The target is a secretion system C-terminal sorting domain-containing protein from Prevotellaceae, possibly a single domain of it.

Target sequence: MRMPSATQVAADYEDRVVTVGISRYTGNVQVYVYDANGIVVGYTVSSISGSGTVTLDTSNLPQGDYTLCIILDNATYSGEFLI

Starting antibody Fv, numbered sequentially along each chain: VH: EVQLQQSGVELVRAGSSVKMSCKASGYTFTDYAMNWVKQRPGQGLEWIGYNYAGFGITAYNEKFKGKTTLTVDKSSSTAYMQLRSLTSEDSAVYFCARSYYEDDYTIIDYWGQGTTLTVSS VL: DIQMTQIPSSLSASLGDRVSISCRASQDIENELNWYQQKPDGTIKLLIYFASKLHSGVPSRFSGSGSGTDYSLTISNLEQEDIATYFCQQLYIVPYTFGGGTKLEIK

Predicted structure:
């Protein structure tokens, strides 16, 4: 694995599911999805011990632009994706 | 050859915003993260955050959350940092630096030359 | 946040000397530590990554060691071009914090 794929936090969108991978972290993880108007349209929270994944189903969301926000105890990650 | 070319010296008024750039060449831009680092005169280095162009993921040091916005333009292989509501505390040299993740560890390997920002009252 | 304590803050040595710079993390960082050189003109270059691995093109007189919380950079056979400020940085978890720096002068 020579090329970087991600940092401590990585995200992917496939088959109407957002998947967030987290490594070297213990604590709560909050995942938000915002629509183009800034309205929360998806939310989940999970506990991670060491490493783990968090998923959020987007099957009920219309086509459009969305913002993913991932909140750890001492860091916030964000990204944009299309449905 | 990997090169990170940063935009020129900025002299701006307090209360305004500034956007500085870091143009990458010599590698596949979307395979790496671009980090930003602040250095005030006589002080050490502070990590601001990164933007990972491949997946569009941005991370912020909580200290700089609200002060900074990190973006990229994939078509020009350029990373940007915007600083808002400028004060004299924002006067510093700002570096961009490339990183990647290999075998479960992060490596920051190449640095830009730095952009000097001076905020006038 | 992980605190990085770097000692000494400044160092004066002679050409040909061997010097060591210490970097201590407030928790185990599992060798996720880089060493950087900042020349007087402000340019920054990677010297050592993953605590002990020498970056391409860096002279072999630079070496890194340590594990857990305690790390060091050793410069053997000091040369005039080694006048610089040296920084460690942990890359284990965000925010990726730096040591306070060590200013090296040759007398």

The structures here are models, and every effect on binding is a prediction drawn from them rather than a measurement.

The first mutant combines VL V94Q and VL Y96N in CDR-L3. The starting design, our reference, has no reliable placement on the target, so neither old residue has known partners. The pair is computed to be unfavorable. Two polar amides replace a hydrophobic and an aromatic side chain, but the placement stays uncertain and offers no contacts to explain the result.

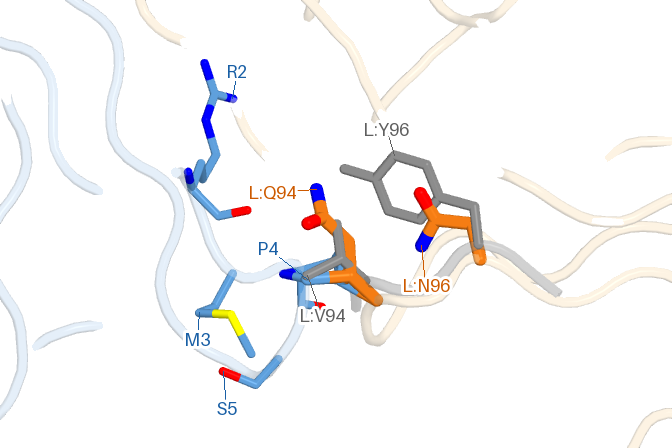
VL V94Q and Y96N near target R2, M3, P4 and S5, with the old binder laid onto the new pose, old side chains in gray, new ones in orange and target residues in blue. The close-ups each come from a single predicted structure, whose polar contacts are dashed; only those that persist from model to model count as bonds in the text.

Next come VH I57T in CDR-H2 and VL S52N in CDR-L2, again at positions with no assignable contacts. This mutant scores below the reference. Threonine keeps isoleucine's branching with less hydrophobic surface, but the binding mode is still unresolved and the cause is unclear.

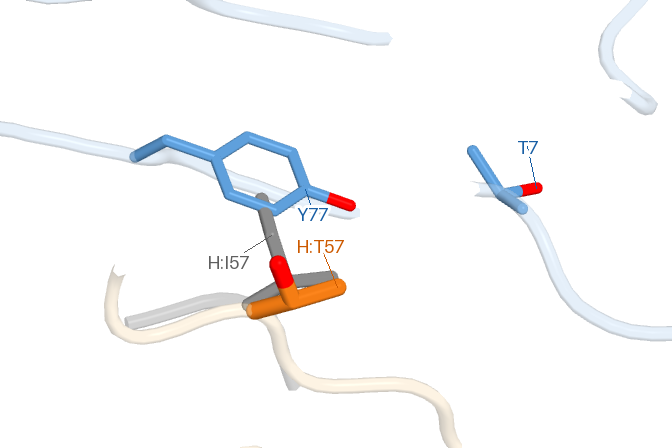
VH I57T near target T7 and Y77, with the old binder laid onto the new pose.

VH A33H enlarges a CDR-H1 residue, while VH Y50L removes an aromatic ring from CDR-H2. What the old residues touch is unknown. The calculation disfavors the combination. The model still cannot place the antibody with confidence, so it suggests no structural reason.

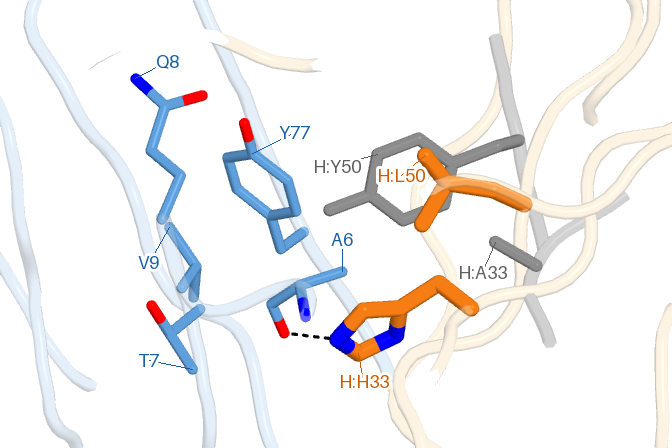
VH A33H and Y50L with target A6, T7, Q8, V9 and Y77.

VH I108T changes a single CDR-H3 residue, also without known partners. The mutant is expected to be a weaker binder. Isoleucine may help support the loop, though without a dependable complex this is conjecture.

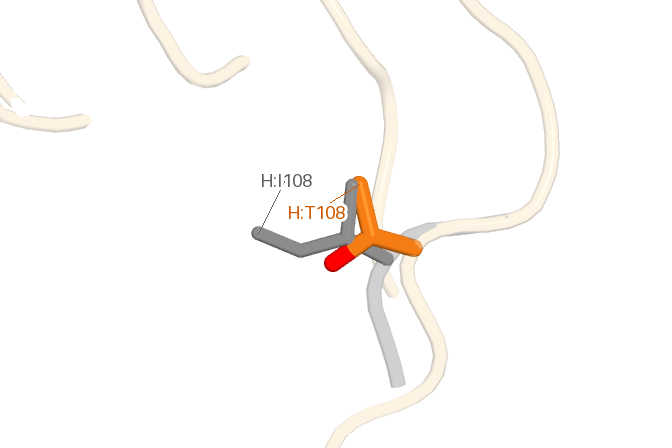
VH I108T, with the old binder laid onto the new pose and no target residue near enough to draw.

VH I57F and VH T58I alter neighboring CDR-H2 residues, neither with a defined contact in the reference. The pair is computed to be favorable and becomes the new reference. The antibody now has a well-defined position, with VH F57 against target M3, V9, I70, Y77 and S78, and the backbone of VH I58 hydrogen-bonded to that of target S78. A broad phenyl ring plausibly suits this largely hydrophobic patch, while isoleucine favors the extended backbone needed to pair with a target strand. The two mutations arrive together, so their contributions cannot be separated.

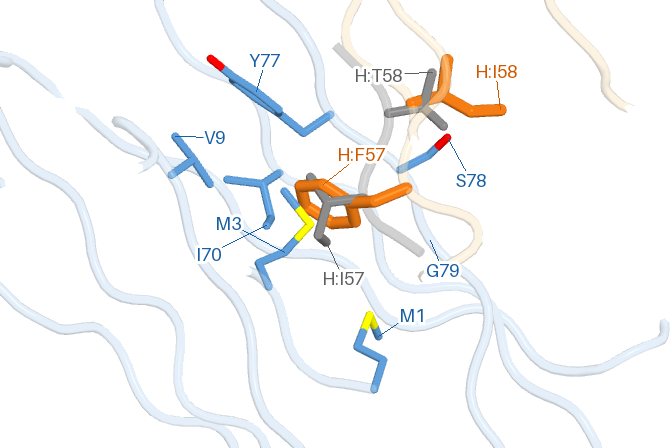
VH I57F and T58I with target M1, M3, V9, I70, Y77, S78 and G79.

The following mutant carries VH Y52L and VH I58L. In the reference, VH Y52 rests against target P4 and VH I58 makes the backbone bond to target S78. It scores far below the reference, and the model no longer settles on a binding mode. Aromatic rings stack well on proline, and leucine lacks isoleucine's branch next to the backbone, so either loss could unsettle CDR-H2.

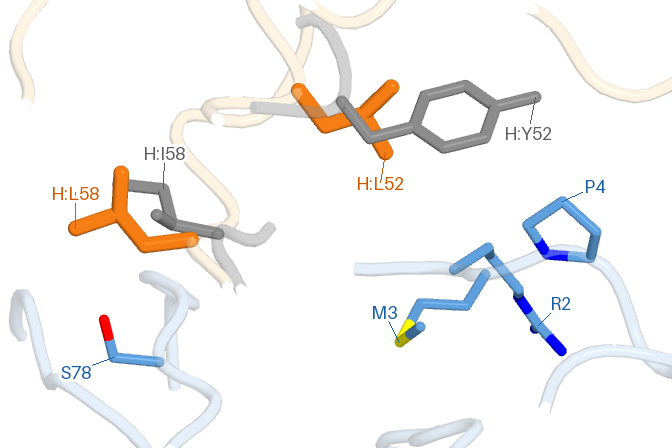
VH I58L and Y52L with target R2, M3, P4 and S78.

VH F55Y adds a hydroxyl to a CDR-H2 ring that lies against target P4. The calculation favors this mutation, and it is carried forward. VH Y55 keeps the proline contact and also reaches target R2. Tyrosine probably suits this spot because it preserves the ring while presenting a polar tip near a charged residue.

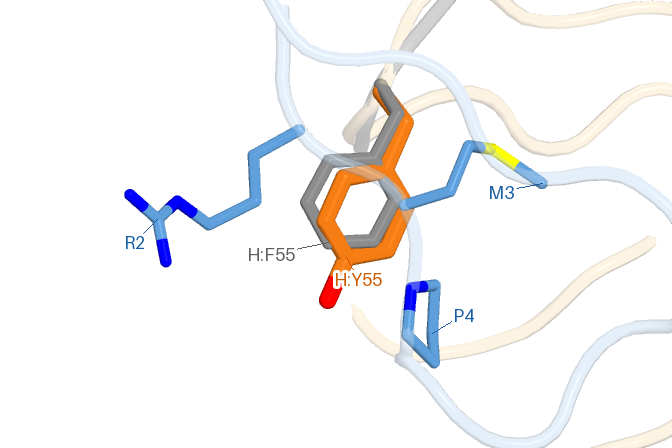
VH F55Y with target R2, M3 and P4.

VH A33I replaces a CDR-H1 alanine that has no persistent contact with the target. The mutant is expected to be a stronger binder and becomes the reference. The isoleucine makes no lasting contact either, but VH Y52 gains one with target M3 while VH F57 loses one with target A11. The effect therefore seems indirect, perhaps because the larger side chain adjusts how the adjacent CDR-H2 sits.

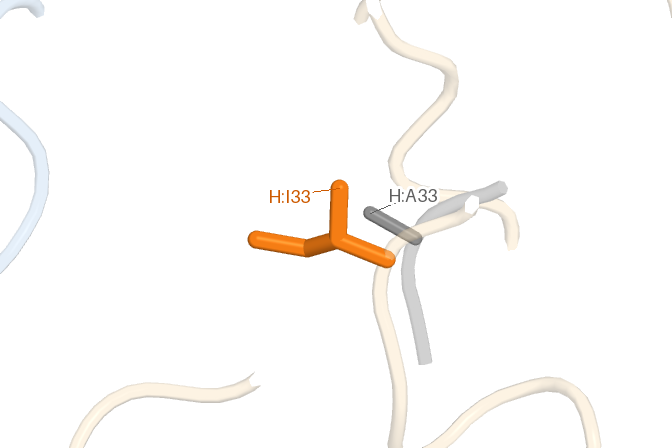
VH A33I, with no target residue near enough to draw.

Now VH I58V is paired with VL I93W. VH I58 bonds through its backbone to target S78, and VL I93, in CDR-L3, lies against target R24. The pair is computed to be strongly unfavorable. Valine keeps the backbone bond, and tryptophan spreads across target Q8, S23, R24, Y25 and L72, so more contact need not mean a better design. The indole may crowd this partly polar surface, or the shorter valine may support CDR-H2 less well.

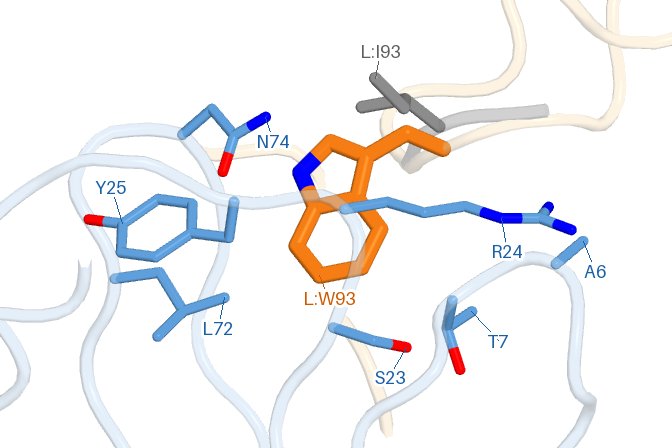
VL I93W with target A6, T7, S23, R24, Y25, L72 and N74.

Consider VH Y55R with VH D104S. VH Y55 at this stage covers target R2, M3 and P4, while VH D104 in CDR-H3 only grazes target A6. The mutant is disfavored by the calculation. Serine grazes A6 too, but arginine merely brushes target M1, R2 and M3 and leaves P4, which VH Y101 now contacts. A likely cost is trading a flat ring for a flexible, positive side chain near target R2, although the serine may contribute.

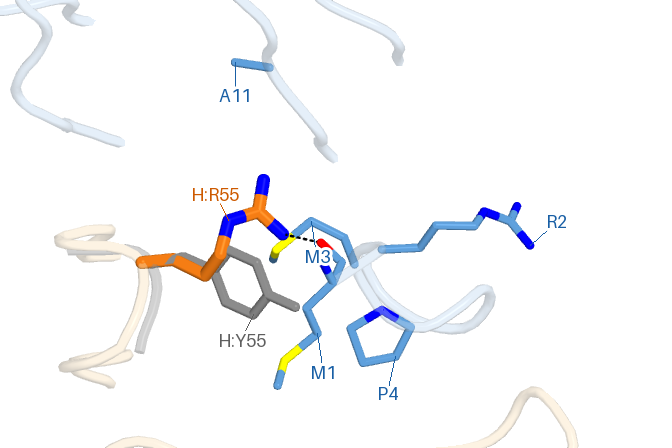
VH Y55R with target M1, R2, M3, P4 and A11.

VL E30I and VL I93S change CDR-L1 and CDR-L3 together. VL E30 has no consistent target partner, and VL I93 leans on target R24. This mutant scores above the reference and replaces it. VL I30 now lightly touches target R24, and VL S93 skims target Q8 and R24. A small polar residue may fit more easily beside those polar side chains, but such faint contacts explain little, and neither mutation can be credited alone.

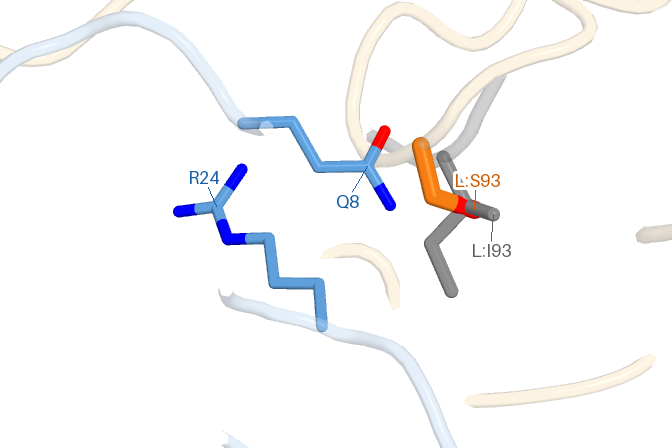
VL I93S with target Q8 and R24.

The next pair is VL I30A and VL V94I. VL I30 is at the fringe of target R24, and the backbone of VL V94 hydrogen-bonds to target Q8 and N74. A much weaker binder is expected. Alanine loses the R24 contact, while VL I94 keeps both bonds and adds contact with target Y77. Elsewhere, VL S93 gains a hydrogen bond to target Q8, and VH F57 reaches target M1. These changes do not account for so large a drop, though the extra carbon at VL 94 might strain a close fit.

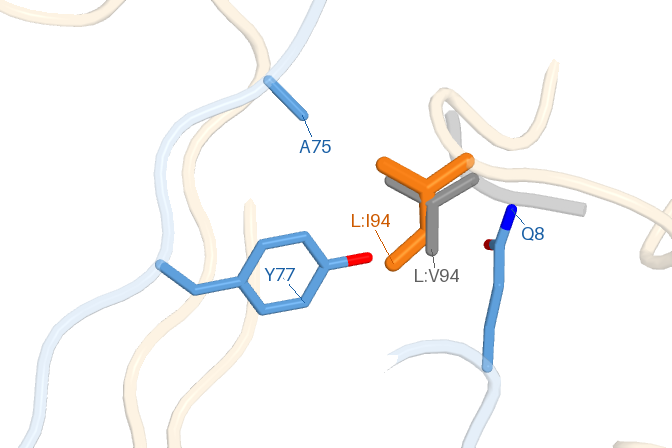
VL V94I with target Q8, A75 and Y77.

VH Y55M and VL Y92D each replace a tyrosine. VH Y55 lies over target R2, M3 and P4, and VL Y92 in CDR-L3 both rests against target R24 and hydrogen-bonds to it through the backbone. The calculation strongly disfavors the mutant, and its position on the target becomes uncertain. Aspartate could in principle pair with arginine, but losing ring surfaces on both antibody chains probably outweighs any such attraction.

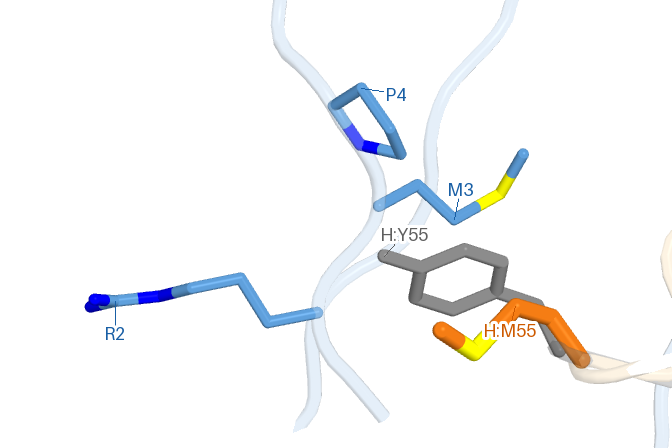
VH Y55M near target R2, M3 and P4, with the mutant laid onto the earlier design's pose.

VH Y55R returns, this time with VL L91P. The tyrosine contacts target R2, M3 and P4, and VL L91 makes glancing contact with target R24. The combination is computed to be unfavorable. Arginine lies along target R2 and M3 but again misses P4, consistent with that proline preferring an aromatic partner. VL P91 loses the R24 contact and may also distort CDR-L3.

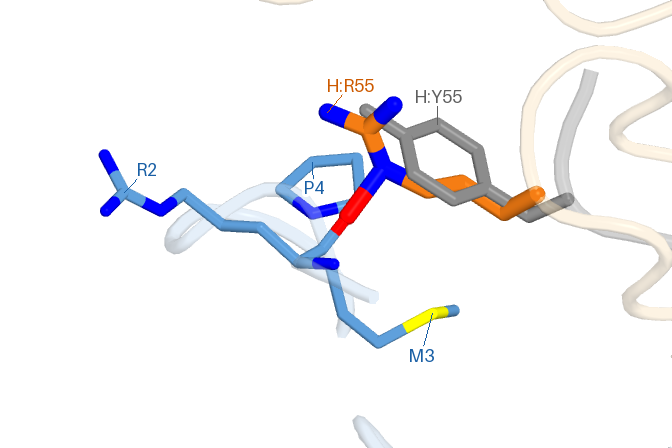
VH Y55R with target R2, M3 and P4.

VH I58T restores a starting residue, and VL V94F introduces a ring. Both old residues use their backbones, VH I58 bonding to target S78 and VL V94 to target Q8 and N74. The mutant scores far below the reference and has no trustworthy docked arrangement. Side chains can matter even where the backbone makes the bond: threonine may pack less well within CDR-H2, and phenylalanine may be too bulky to let CDR-L3 approach.

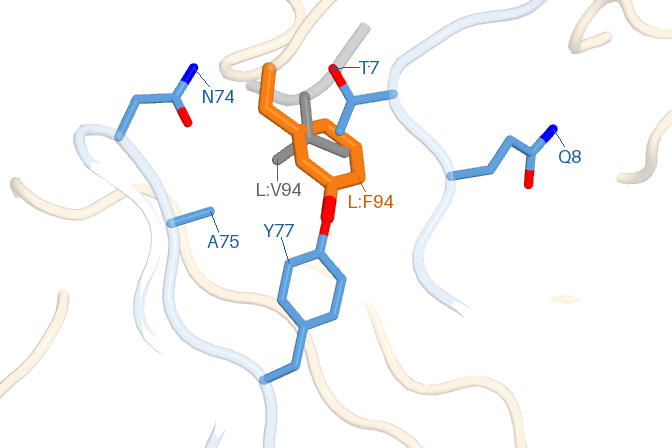
VL V94F with target T7, Q8, N74, A75 and Y77.

VH F57I, another reversion, is combined with VL S93R. VH F57 sits among target M3, V9, I70, Y77 and S78, while VL S93 lightly meets target Q8 and R24. This design is expected to be a far weaker binder. Of the ring's partners, isoleucine retains only M3. VL R93 lies against target R24, and VL V94 gains contact with target Y77. Uncovering the hydrophobic patch and bringing two positive charges together are both plausible costs.

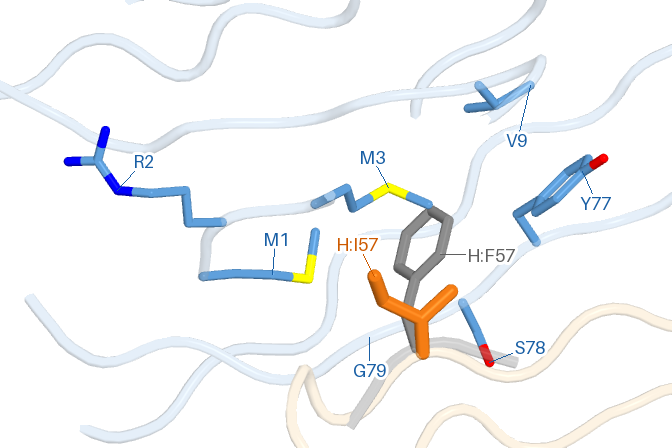
VH F57I with target M1, R2, M3, V9, Y77, S78 and G79.

The best design overall carries VH A33I, F55Y, I57F and T58I with VL E30I and I93S. It scores far above the starting antibody and has a confidently modeled interface.

Final design: VH: EVQLQQSGVELVRAGSSVKMSCKASGYTFTDYIMNWVKQRPGQGLEWIGYNYAGYGFIAYNEKFKGKTTLTVDKSSSTAYMQLRSLTSEDSAVYFCARSYYEDDYTIIDYWGQGTTLTVSS VL: DIQMTQIPSSLSASLGDRVSISCRASQDIINELNWYQQKPDGTIKLLIYFASKLHSGVPSRFSGSGSGTDYSLTISNLEQEDIATYFCQQLYSVPYTFGGGTKLEIK

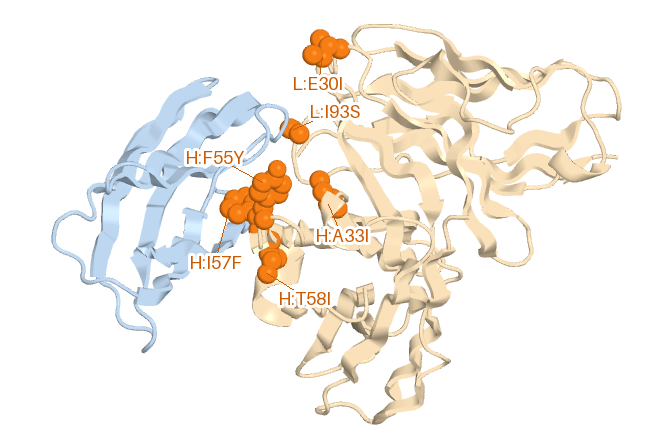
The whole final complex, with the target in pale blue, the binder in pale orange and side chains that differ from the start as orange spheres.

The predictions favor an interface centered on an aromatic CDR-H2. Phenylalanine at VH 57 covers the patch around target M3, V9, I70 and Y77. Tyrosines at VH 52 and 55 meet target P4 and its neighbors, and VH Y101 adds a ring against target A6 and T7. Along the target strand, VH I58 and Y60 pair backbone to backbone with S78 and T76, and VH A59 touches Y77. VH E62 bonds to the backbone of target N74 and, like VH K65, hydrogen-bonds to target T76. Behind these contacts, isoleucine is preferred to alanine at VH 33.

On the VL side, the models pair target R24 with a negative charge, the salt bridge from VL E32, and with the ring and backbone of VL Y92. They favor a small polar residue at VL 93, together with isoleucine at VL 30. Valine at VL 94 bonds through its backbone to target Q8 and N74, and VL P95 rests against N74.

The calculations argue against removing the rings at VH 52, 55 and 57 or VL 92, replacing VH I58, enlarging VL 93 or 94, and placing arginine near target R2 or R24. These cautions all come from paired mutations, so each is less certain than the singly tested preferences for VH Y55 and I33.